Researcher: The surface this binder covers, on the RNA 2',3'-cyclic phosphodiesterase from Methylococcaceae, is a patch of strands and loops where positive side chains sit among aromatic and greasy ones. These are the starting sequences.
Target: MKRLFFAIWPDECTRQQCVKIANAVVPEQAHSVQAANIHVTLLFLGNIDPDKEERFKQALAAVQAPRMTLCFDKLSFWKKPGILCLTTTNPSPEIESFVEVLSKLARGLGIPIDERPFKPHVTLAKKVKNQVSLGFDPIIWHSSSFSLVESCQVSSGIVYRTVGEWKANKA
Starting binder: SEFEERARRFLAARDDPELRERLLREDPQGAQLFDILFAIADDDPEKREEIEELFERALEGDEDAERELREWIREYRRADAYLQ

Backbone model:
């Protein structure tokens, strides 16, 4: 069994923009997300056996990876999980449609998924207790690939391992 | 009920890694529930205590406790906070 999710990763410039905001706003008692772990989750799958993982990858062979652009312009506090994250006031219908493609594939394999509308976000910190306000220039997140990622528990914490990657065709 | 049975299994497995693995394999529909709640409980002792209290109330038929546990799962899943 592997704990799997689909994600997009930042380029180095975008990663450093996220780090700069995190450094400016993270409360002393909160836990900043490490720069290498900054990402946007497209769809969480949960614990997946090797047979379903292989079937999902086979189905994805016919899927063209889209080029994705997201504009993160808002700093949000999600109280129950206790995270501070970047969110958007201008969602992309193209990304929402792609997440629905992934969701349909997951449903076809009997994988329970979150049926709520897709809310793209970039987690900056955990164990946050209150909203924080900061003015910042919107971060434009470009991606030309998406990844299937394993979340691994190791002795030093959580490590992400890419187990599949799909790249958009060149323009 | 189905939720009461899952609550019993969570409480029985909370400190038993082998039983956790068996439950994740044997209950595919509940696997997300167990995985998410175990991850939260392992990360935060205060939240562990709250989750265990909710499960105990759910075992007594408290529908508000069941609703609260489902809300924990939903919010943590969206945030992917249990992945870190």
């Amino acid at each position: 069994m592997k704990r799997l999710f689909f994600a997009i990763w930042p380029d180095e410039c975008t990663r450093q923009q996220c780090v700069k905001i995190a450094n400016a706003v993270v409360p002393e008692q909160a836990h900043s997300v490490q720069a290498a772990n900054i990402h946007v989750t497209l769809l969480f799958l949960g614990n997946i056996d090797p047979d379903k993982e292989e079937r999902f990858k086979q189905a994805l062979a016919a899927v063209q990876a889209p080029r994705m652009t997201l504009c993160f312009d808002k700093l949000s506090f999600w109280k129950k999980p206790g995270i501070l994250c970047l969110t958007t006031t201008n969602p992309s219908p193209e990304i929402e449609s792609f997440v629905e493609v992934l969701s349909k594939l997951a449903r076809g394999l009997g994988i329970p998924i979150d049926e709520r509308p897709f809310k793209p976000h970039v987690t900056l910190a955990k164990k946050v207790k209150n909203q924080v306000s900061l003015g910042f220039d919107p971060i434009i997140w470009h991606s030309s690939s998406f990844s299937l990622v394993e979340s691994c528990q190791v002795s030093s914490g959580i490590v992400y391992r890419t187990v599949g990657e799909w790249k958009a065709n060149k323009a | 009920s189905e939720f009461e049975e899952r609550a019993r299994r969570f409480l029985a497995a909370r400190d038993d890694p082998e039983l956790r693995e068996r439950l994740l394999r044997e209950d595919p529909q509940g696997a997300q529930l167990f995985d998410i709640l175990f991850a939260i409980a392992d990360d935060d002792p205060e939240k562990r205590e709250e989750i265990e209290e909710l499960f105990e109330r759910a075992l007594e038929g408290d529908e508000d406790a069941e609703r609260e546990l489902r809300e924990w799962i939903r919010e943590y899943r969206r945030a992917d906070a249990y992945l870190q």

Modeller: The reference reaches that patch mainly with helix 5 and the loop after it, helped by helix 3. Everything here, structures and effects on binding alike, is computed from predicted complexes; none of it is measured.

Researcher: Start in the loop, with L83K. Leu83 packs on the target's Arg3 and Phe44, and its backbone hydrogen-bonds to Ser151 and Tyr160. Does binding improve on the reference?

Modeller: No, predicted binding declines, so the reference stands. The model finds no reliable placement for the variant, so new contacts can't be read. Lysine probably suits this spot poorly because it brings a positive charge towards Arg3.

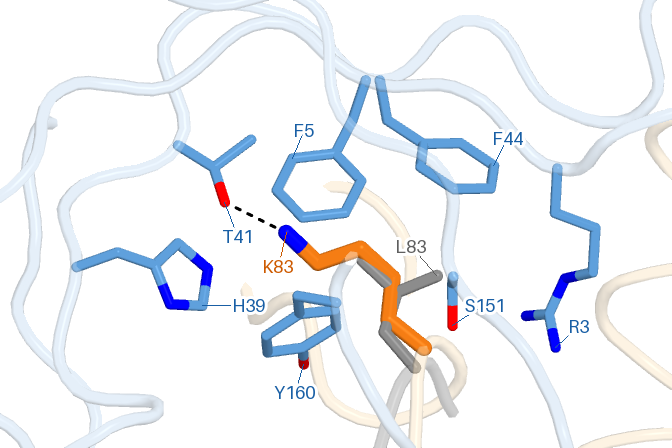
L83K in close-up, with the old side chain gray, the new one orange, and target residues including Arg3, Phe44 and Tyr160 blue. Dashes in these pictures mark polar contacts in a single prediction; the text goes by what most predictions agree on, which may be fewer bonds.

Researcher: Next, A81N, in the same loop. Ala81 only grazes the target's Ile83 and Lys126. Would this make the binder better or worse?

Modeller: Neither, by prediction; the two are about level, and the reference is kept. Asn81 gains a backbone hydrogen bond to Lys126, while the binder's Leu83 loses its packing on Phe44. Those changes may roughly cancel.

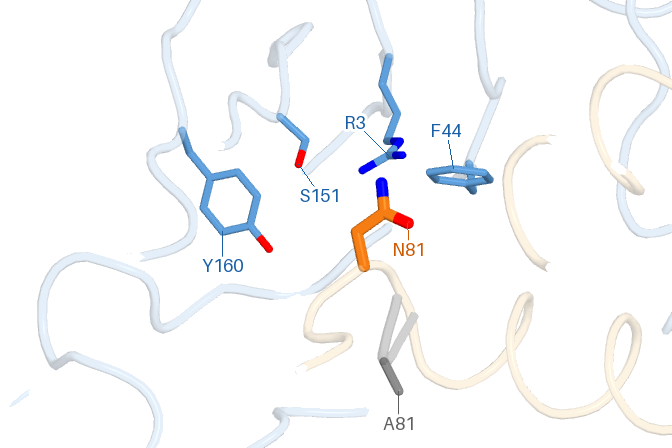
A81N, with the old binder laid onto the new pose and the target's Arg3, Phe44, Ser151 and Tyr160 drawn.

Researcher: Now two acids go: D35L + E75K. On helix 3, Asp35 forms a salt bridge with the target's Arg3 and a hydrogen bond to Asn47. On helix 5, Glu75 packs on Lys80 and pairs with Arg116. Is the variant an improvement?

Modeller: No, it's a large step backward in the predictions, and the reference stays. No trustworthy pose emerges. The likely trouble is lost charge attraction: both replacements remove a negative group that faces a positive one.

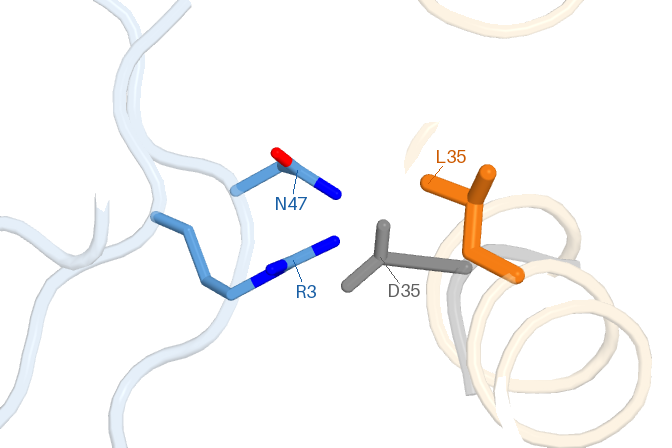
D35L, with the variant laid onto the earlier pose beside the target's Arg3 and Asn47.

Researcher: Consider D43R + Y76W + A79N. Asp43, on helix 3, just brushes the target's Lys127. On helix 5, Tyr76 packs on Lys80 and Pro81, while Ala79 packs on Trp78, Pro81 and Ile83 and makes a backbone hydrogen bond to His121. How would you class it?

Modeller: Strongly affinity-reducing, as modelled; the reference is unchanged. The placement is again too uncertain to give contacts. One plausible cause is polar asparagine among the greasy neighbours of Ala79, though the three replacements can't be separated.

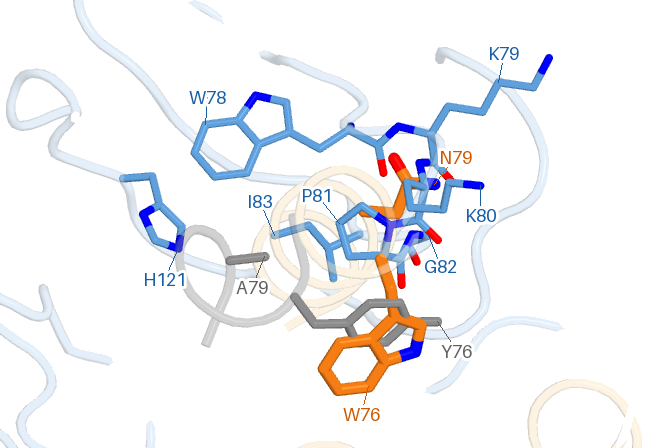
Y76W and A79N, with the variant laid onto the earlier pose near the target's Trp78, Lys80, Pro81, Ile83 and His121.

Researcher: And L24F + Y76K? Leu24, on helix 2, lightly touches the target's Met1 and Asn47; Tyr76 packs on Lys80 and Pro81. Does the variant hold on more tightly?

Modeller: Seemingly not; its predicted grip loosens greatly, and the reference remains. No dependable pose is available. Lysine at 76 lacks the aromatic ring and brings like charge near Lys80, which probably hurts, but L24F may share the blame.

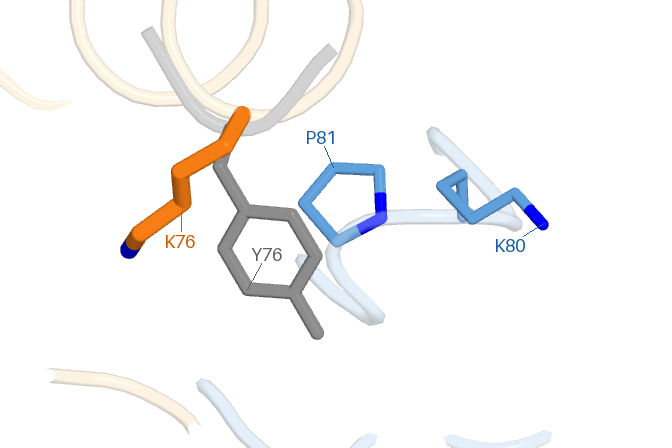
Y76K, with the variant laid onto the earlier pose beside the target's Lys80 and Pro81.

Researcher: Take D35K + Q84V. Asp35 has its salt bridge with the target's Arg3 and its hydrogen bond to Asn47; Gln84, in the end loop, packs on Tyr160. Is affinity likely to be gained or lost?

Modeller: Likely lost, and by a wide margin in the predictions. The reference holds. The pose is unreliable once more. Lysine at 35 would set positive against positive at Arg3, a probable cause, with the part played by Q84V unresolved.

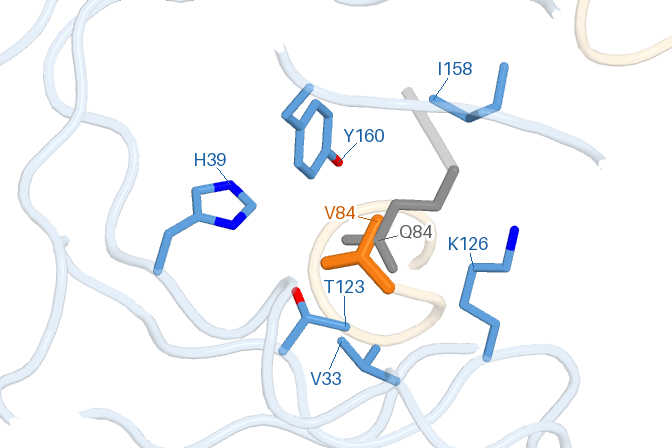
Q84V, with the variant laid onto the earlier pose near the target's Val33, Thr123, Lys126 and Tyr160.

Researcher: Next is R20Y + P45E + R78Y. Arg20, on helix 2, and Pro45, on helix 4, have no steady contact. Arg78, on helix 5, packs on the target's Trp78, Arg116 and Lys119, close to the like charges of the last two, and its side chain hydrogen-bonds to the backbone of Pro117. Does binding improve?

Modeller: Yes, predicted binding improves, and this variant becomes the reference. Tyr20 now hydrogen-bonds to Asn47, and Leu24 packs on Met1. Glu45 touches nothing steadily, Tyr78 merely skims Asp114 and Arg116, and Tyr76 loses Lys80. The new polar contact from Tyr20 may help, but the credit can't be divided.

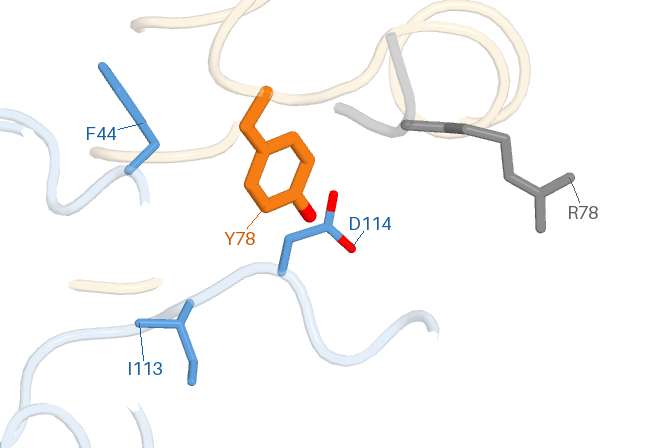
R78Y, with the old binder laid onto the new pose near the target's Phe44, Ile113 and Asp114.

Researcher: From that reference, L33E alone. Leu33, on helix 3, has no steady contact with the target. Better or worse?

Modeller: Better, by prediction, and it is carried forward. Glu33 touches nothing steadily either. The gains lie elsewhere: Tyr76 packs on Lys80 again, and Tyr78 packs on Pro117. The contacts don't show how position 33 brings this about.

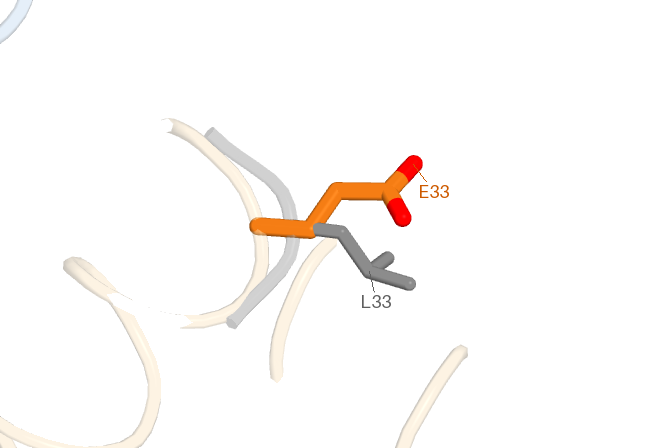
L33E in close-up, with no target residue near enough to be drawn.

Researcher: Try R14K + D43F + L83P. Arg14, on helix 1, touches nothing steadily. Asp43 now has a salt bridge with the target's Lys126 and a backbone hydrogen bond to Lys127. Leu83 packs on Arg3, Phe5 and Phe44, with a backbone bond to Tyr160. Is this an improvement?

Modeller: No, it's a step backward in the predictions, and the reference stands. Phe43 packs on both lysines and keeps the backbone bond, but the salt bridge is gone. Pro83 merely grazes Lys126, and Lys14 touches nothing. Losing leucine's greasy contacts probably costs binding, though D43F may too.

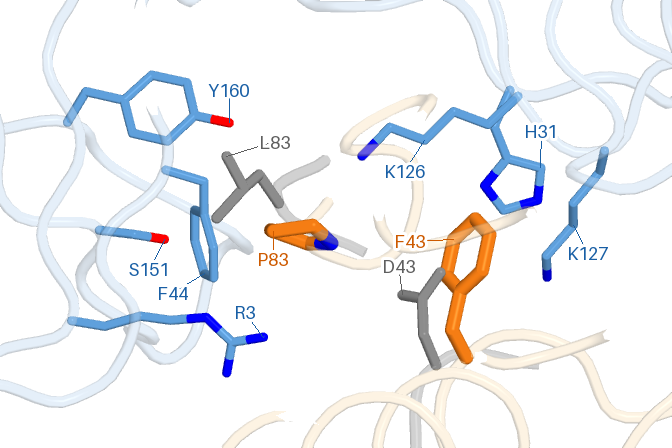
D43F and L83P beside the target's Arg3, Phe44, Lys126, Lys127 and Tyr160.

Researcher: What about E75W + Y82W + Q84N? Glu75 packs on the target's Lys80, and Tyr82, in the loop, on Phe44. Gln84 packs on Thr123 and Lys126, with a backbone hydrogen bond to Lys126. How do you class it?

Modeller: Affinity-reducing, as predicted; the reference is kept. Trp75 spreads over Trp78, Lys80 and Pro81, and Trp82 stays on Phe44. Asn84 holds Lys126 but loses Thr123. Elsewhere, Gln32 leaves Pro112 and Tyr76 leaves Lys80. The larger contact at 75 perhaps doesn't repay the lost negative charge.

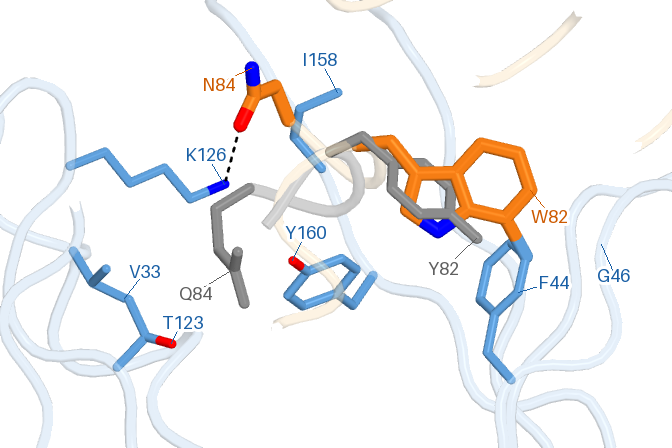
Y82W and Q84N near the target's Phe44, Thr123, Lys126 and Tyr160.

Researcher: Now E71A + E75R + Y78R, all on helix 5. Glu71 brushes the target's Lys80, and Glu75 packs on it. Tyr78 packs on Arg116, Pro117 and Lys119, and its side chain hydrogen-bonds to Pro117's backbone. Does the grip tighten?

Modeller: Seemingly not; it loosens severely in the predictions, so the reference stays. The new contacts can't be read with confidence. Two acids beside Lys80 disappear, which probably weakens charge attraction, but no single replacement can be blamed.

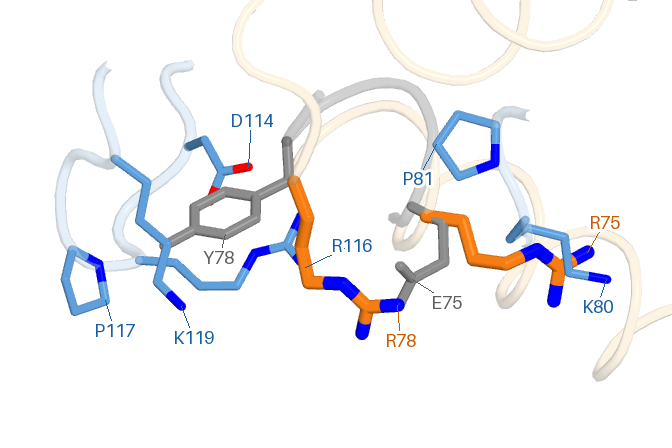
E75R and Y78R, with the variant laid onto the earlier pose near the target's Lys80, Arg116, Pro117 and Lys119.

Researcher: Consider Q32G + R74G + L83N. Gln32, on helix 3, packs on the target's Pro112 and hydrogen-bonds through its side chain to the backbones of Leu45 and Pro112. Arg74, on helix 5, makes a backbone bond to Arg116, a like charge nearby. Leu83 has its packing on Arg3, Phe5 and Phe44 and its backbone bond to Tyr160. Gain or loss?

Modeller: A likely loss of affinity, by prediction; the reference stands. Gly32 just grazes Asn47, while Gly74 keeps its backbone bond. Asn83 bonds to Ser151 and keeps the Tyr160 bond, but its packing goes. Pro28 swaps Pro112 for Met1 and Asn47; Leu24 also reaches Asn47, where Tyr20 and Asp35 lose their bonds. Missing side-chain contacts at 32 and 83 probably matter.

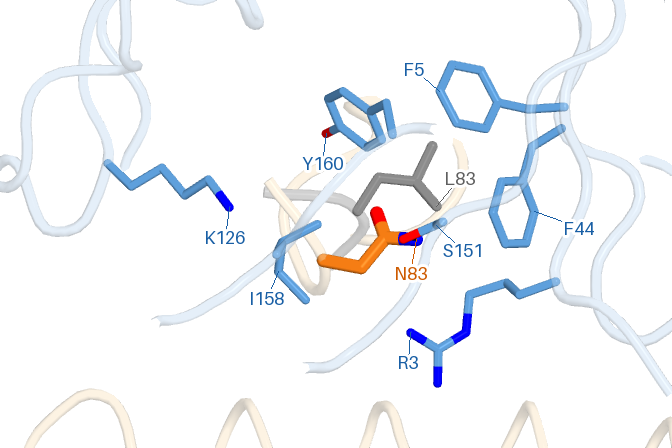
L83N beside the target's Arg3, Phe5, Phe44, Ser151 and Tyr160.

Researcher: Next, E71S + Y76S + Y82L. Glu71 grazes the target's Lys80, Tyr76 packs on Lys80 and Pro81, and Tyr82 packs on Phe44. Has binding improved?

Modeller: No, predicted binding declines sharply, and the reference is unchanged. Ser71 still grazes Lys80, Ser76 keeps only Pro81, and Leu82 shifts to Pro81 and Ile83. Leu24 gains Asn47, Asp43 packs on Lys127, and Asp44 pairs with Lys129. Against that, Asp35 loses Asn47, Tyr78 loses Pro117, and Ala79 loses its bond to His121. Removing two aromatic rings is a likely cause.

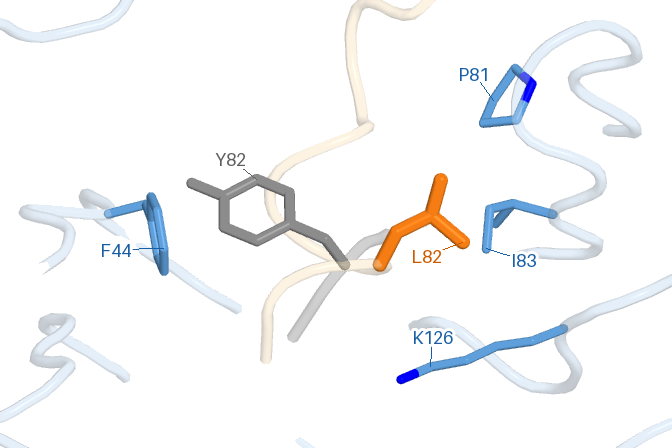
Y82L near the target's Phe44, Pro81, Ile83 and Lys126.

Researcher: Then Y20R by itself. Tyr20, on helix 2, hydrogen-bonds to the target's Asn47. Better or worse?

Modeller: Much worse, in the predictions; the reference remains. Arg20 has no steady contact, and Tyr78 and Tyr82 lose Pro117 and Phe44. As the only replacement, it ties the drop to position 20, probably through the lost polar contact.

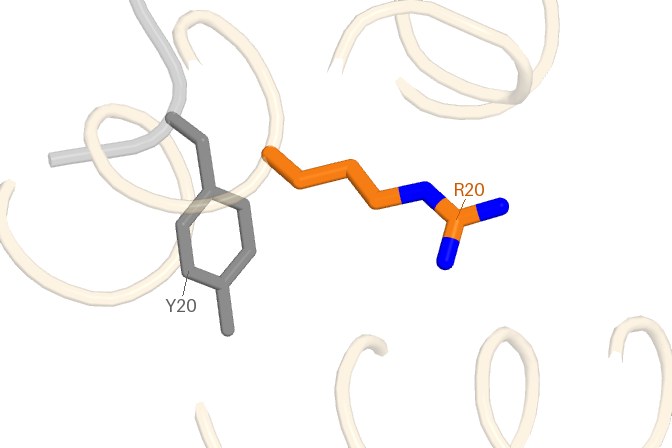
Y20R, with the old binder laid onto the new pose and no target residue near enough to be drawn.

Researcher: Now Q32R + A81L. Gln32 packs on the target's Pro112 and bonds to the backbones of Leu45 and Pro112; Ala81 lightly touches Pro81 and Ile83. Is it an improvement?

Modeller: No, it's a step backward as modelled, and the reference stays. Arg32 keeps Pro112 but loses both hydrogen bonds. Leu81 packs on Trp78 and Ile83, while Ala79 loses Trp78 and Pro81. Arg77 packs against like-charged Arg116, and Tyr78 trades Pro117 for His121. The lost bonds at 32 may explain part of it.

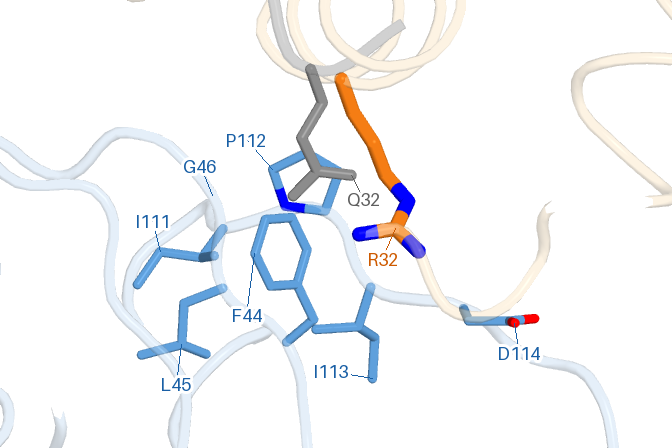
Q32R near the target's Phe44, Leu45, Pro112 and Asp114.

Researcher: Take L24D + D44G + E46P. Leu24 packs on the target's Met1, Asp44 grazes Lys127, and Glu46, on helix 4, has no steady contact. Which class?

Modeller: Affinity-reducing, by prediction, with the reference kept. Asp24 only skims Met1 and Asn47; Gly44 and Pro46 touch nothing steadily. Tyr20 loses Asn47, and Tyr76 loses Lys80. A charged side chain probably replaces leucine poorly against greasy Met1, but the other replacements may contribute.

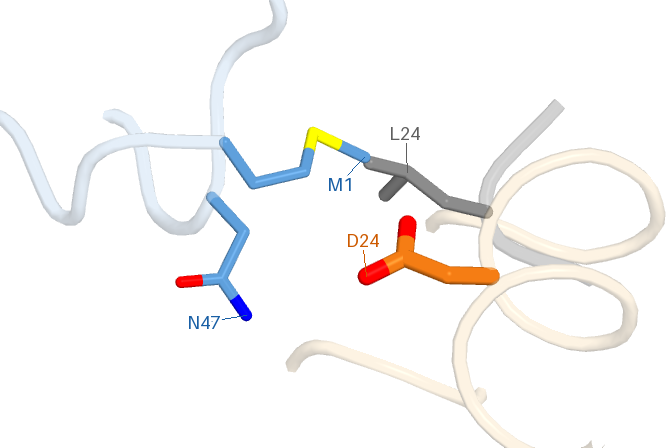
L24D beside the target's Met1 and Asn47.

Researcher: And L24W + P28N? Leu24 packs on the target's Met1, and Pro28, on helix 3, on Pro112. Does the hold tighten?

Modeller: Seemingly not; the predicted grip loosens badly, and the reference stands. Yet Trp24 packs on Met1, Asp49 and Lys52 and hydrogen-bonds to Asn47's backbone, while Asn28 stays on Pro112. These contacts don't explain the fall.

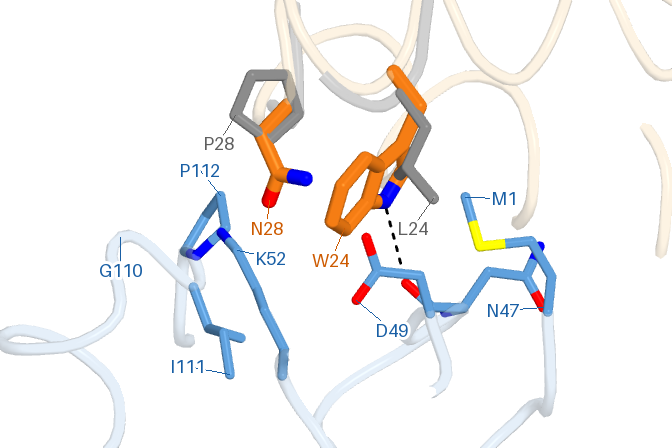
L24W and P28N near the target's Met1, Asn47, Asp49, Lys52 and Pro112.

Researcher: Consider E21R + Y78R. Glu21, on helix 2, packs on the target's Met1. Tyr78 packs on Arg116, Pro117 and Lys119 and bonds to Pro117's backbone. Is affinity likely to rise or fall?

Modeller: Likely to rise, by prediction, and this variant becomes the reference. Arg21 stays on Met1. Arg78 keeps its partners and adds Trp78, despite the like charges of Arg116 and Lys119. Lys47 gains a hydrogen bond to Pro81's backbone, while Tyr76 loses Lys80. The added Trp78 contact may help, but the two replacements aren't separated.

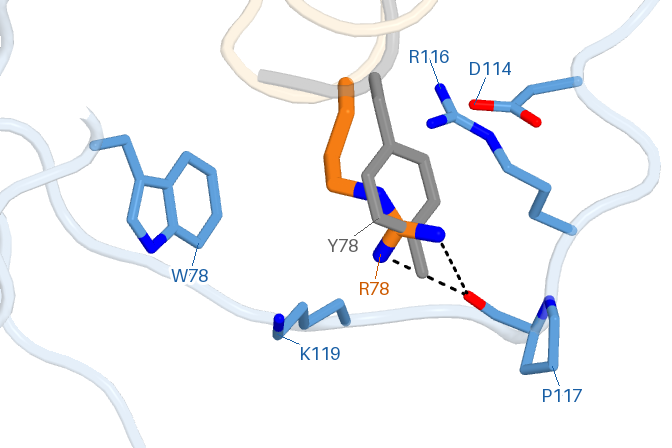
Y78R near the target's Trp78, Asp114, Arg116, Pro117 and Lys119.

Researcher: So which design finishes best, and how does it differ from the start?

Modeller: This last reference does, with binding predicted to be far better than the start's. It carries R20Y, E21R, L33E and P45E; position 78 is arginine again.
Final binder: SEFEERARRFLAARDDPELYRRLLREDPQGAQEFDILFAIADDDEEKREEIEELFERALEGDEDAERELREWIREYRRADAYLQ

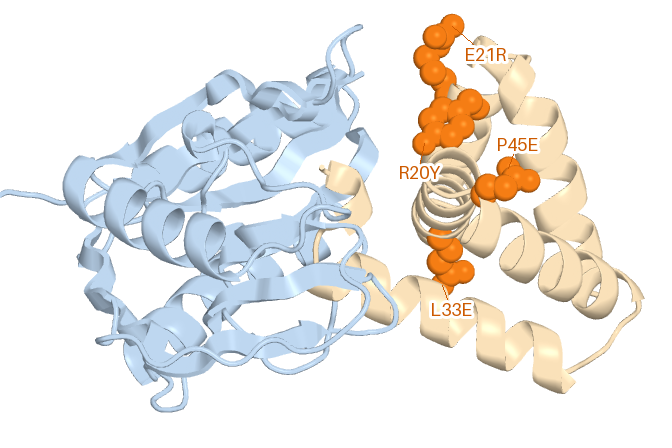
The whole final complex, target pale blue and binder pale orange, with the side chains that differ from the start as orange spheres.

Researcher: What does this target want from a binder?

Modeller: The predictions favor a greasy leucine at 83, against Arg3, Phe5 and Phe44: lysine alone weakens it, and proline and asparagine appear only in weaker combinations. They also favor tyrosine at 20, near Asn47, where arginine alone is very costly.

The other lessons are less certain, because the replacements came in groups. Acids look right at 35, facing Arg3 and Asn47, and at 71 and 75, near Lys80 and Arg116; avoid positive charge at 35 and 75. Keep tyrosine at 76 and 82, for Pro81 and Phe44, and glutamine at 32, for Pro112 and the backbone of Leu45. Leucine at 24 suits Met1 better than phenylalanine, tryptophan or aspartate seem to, and small alanine at 79 fits among Trp78, Pro81 and Ile83.

Some positions are freer or unresolved. Glutamate at 33 helps on its own without a visible contact, and 81 accepts asparagine. At 78, tyrosine and arginine each arrive in an improved combination, so neither is settled. Above all, extra contact isn't enough: bulky tryptophan at 24 or 75 gains neighbours, yet both of those variants are predicted to bind less well.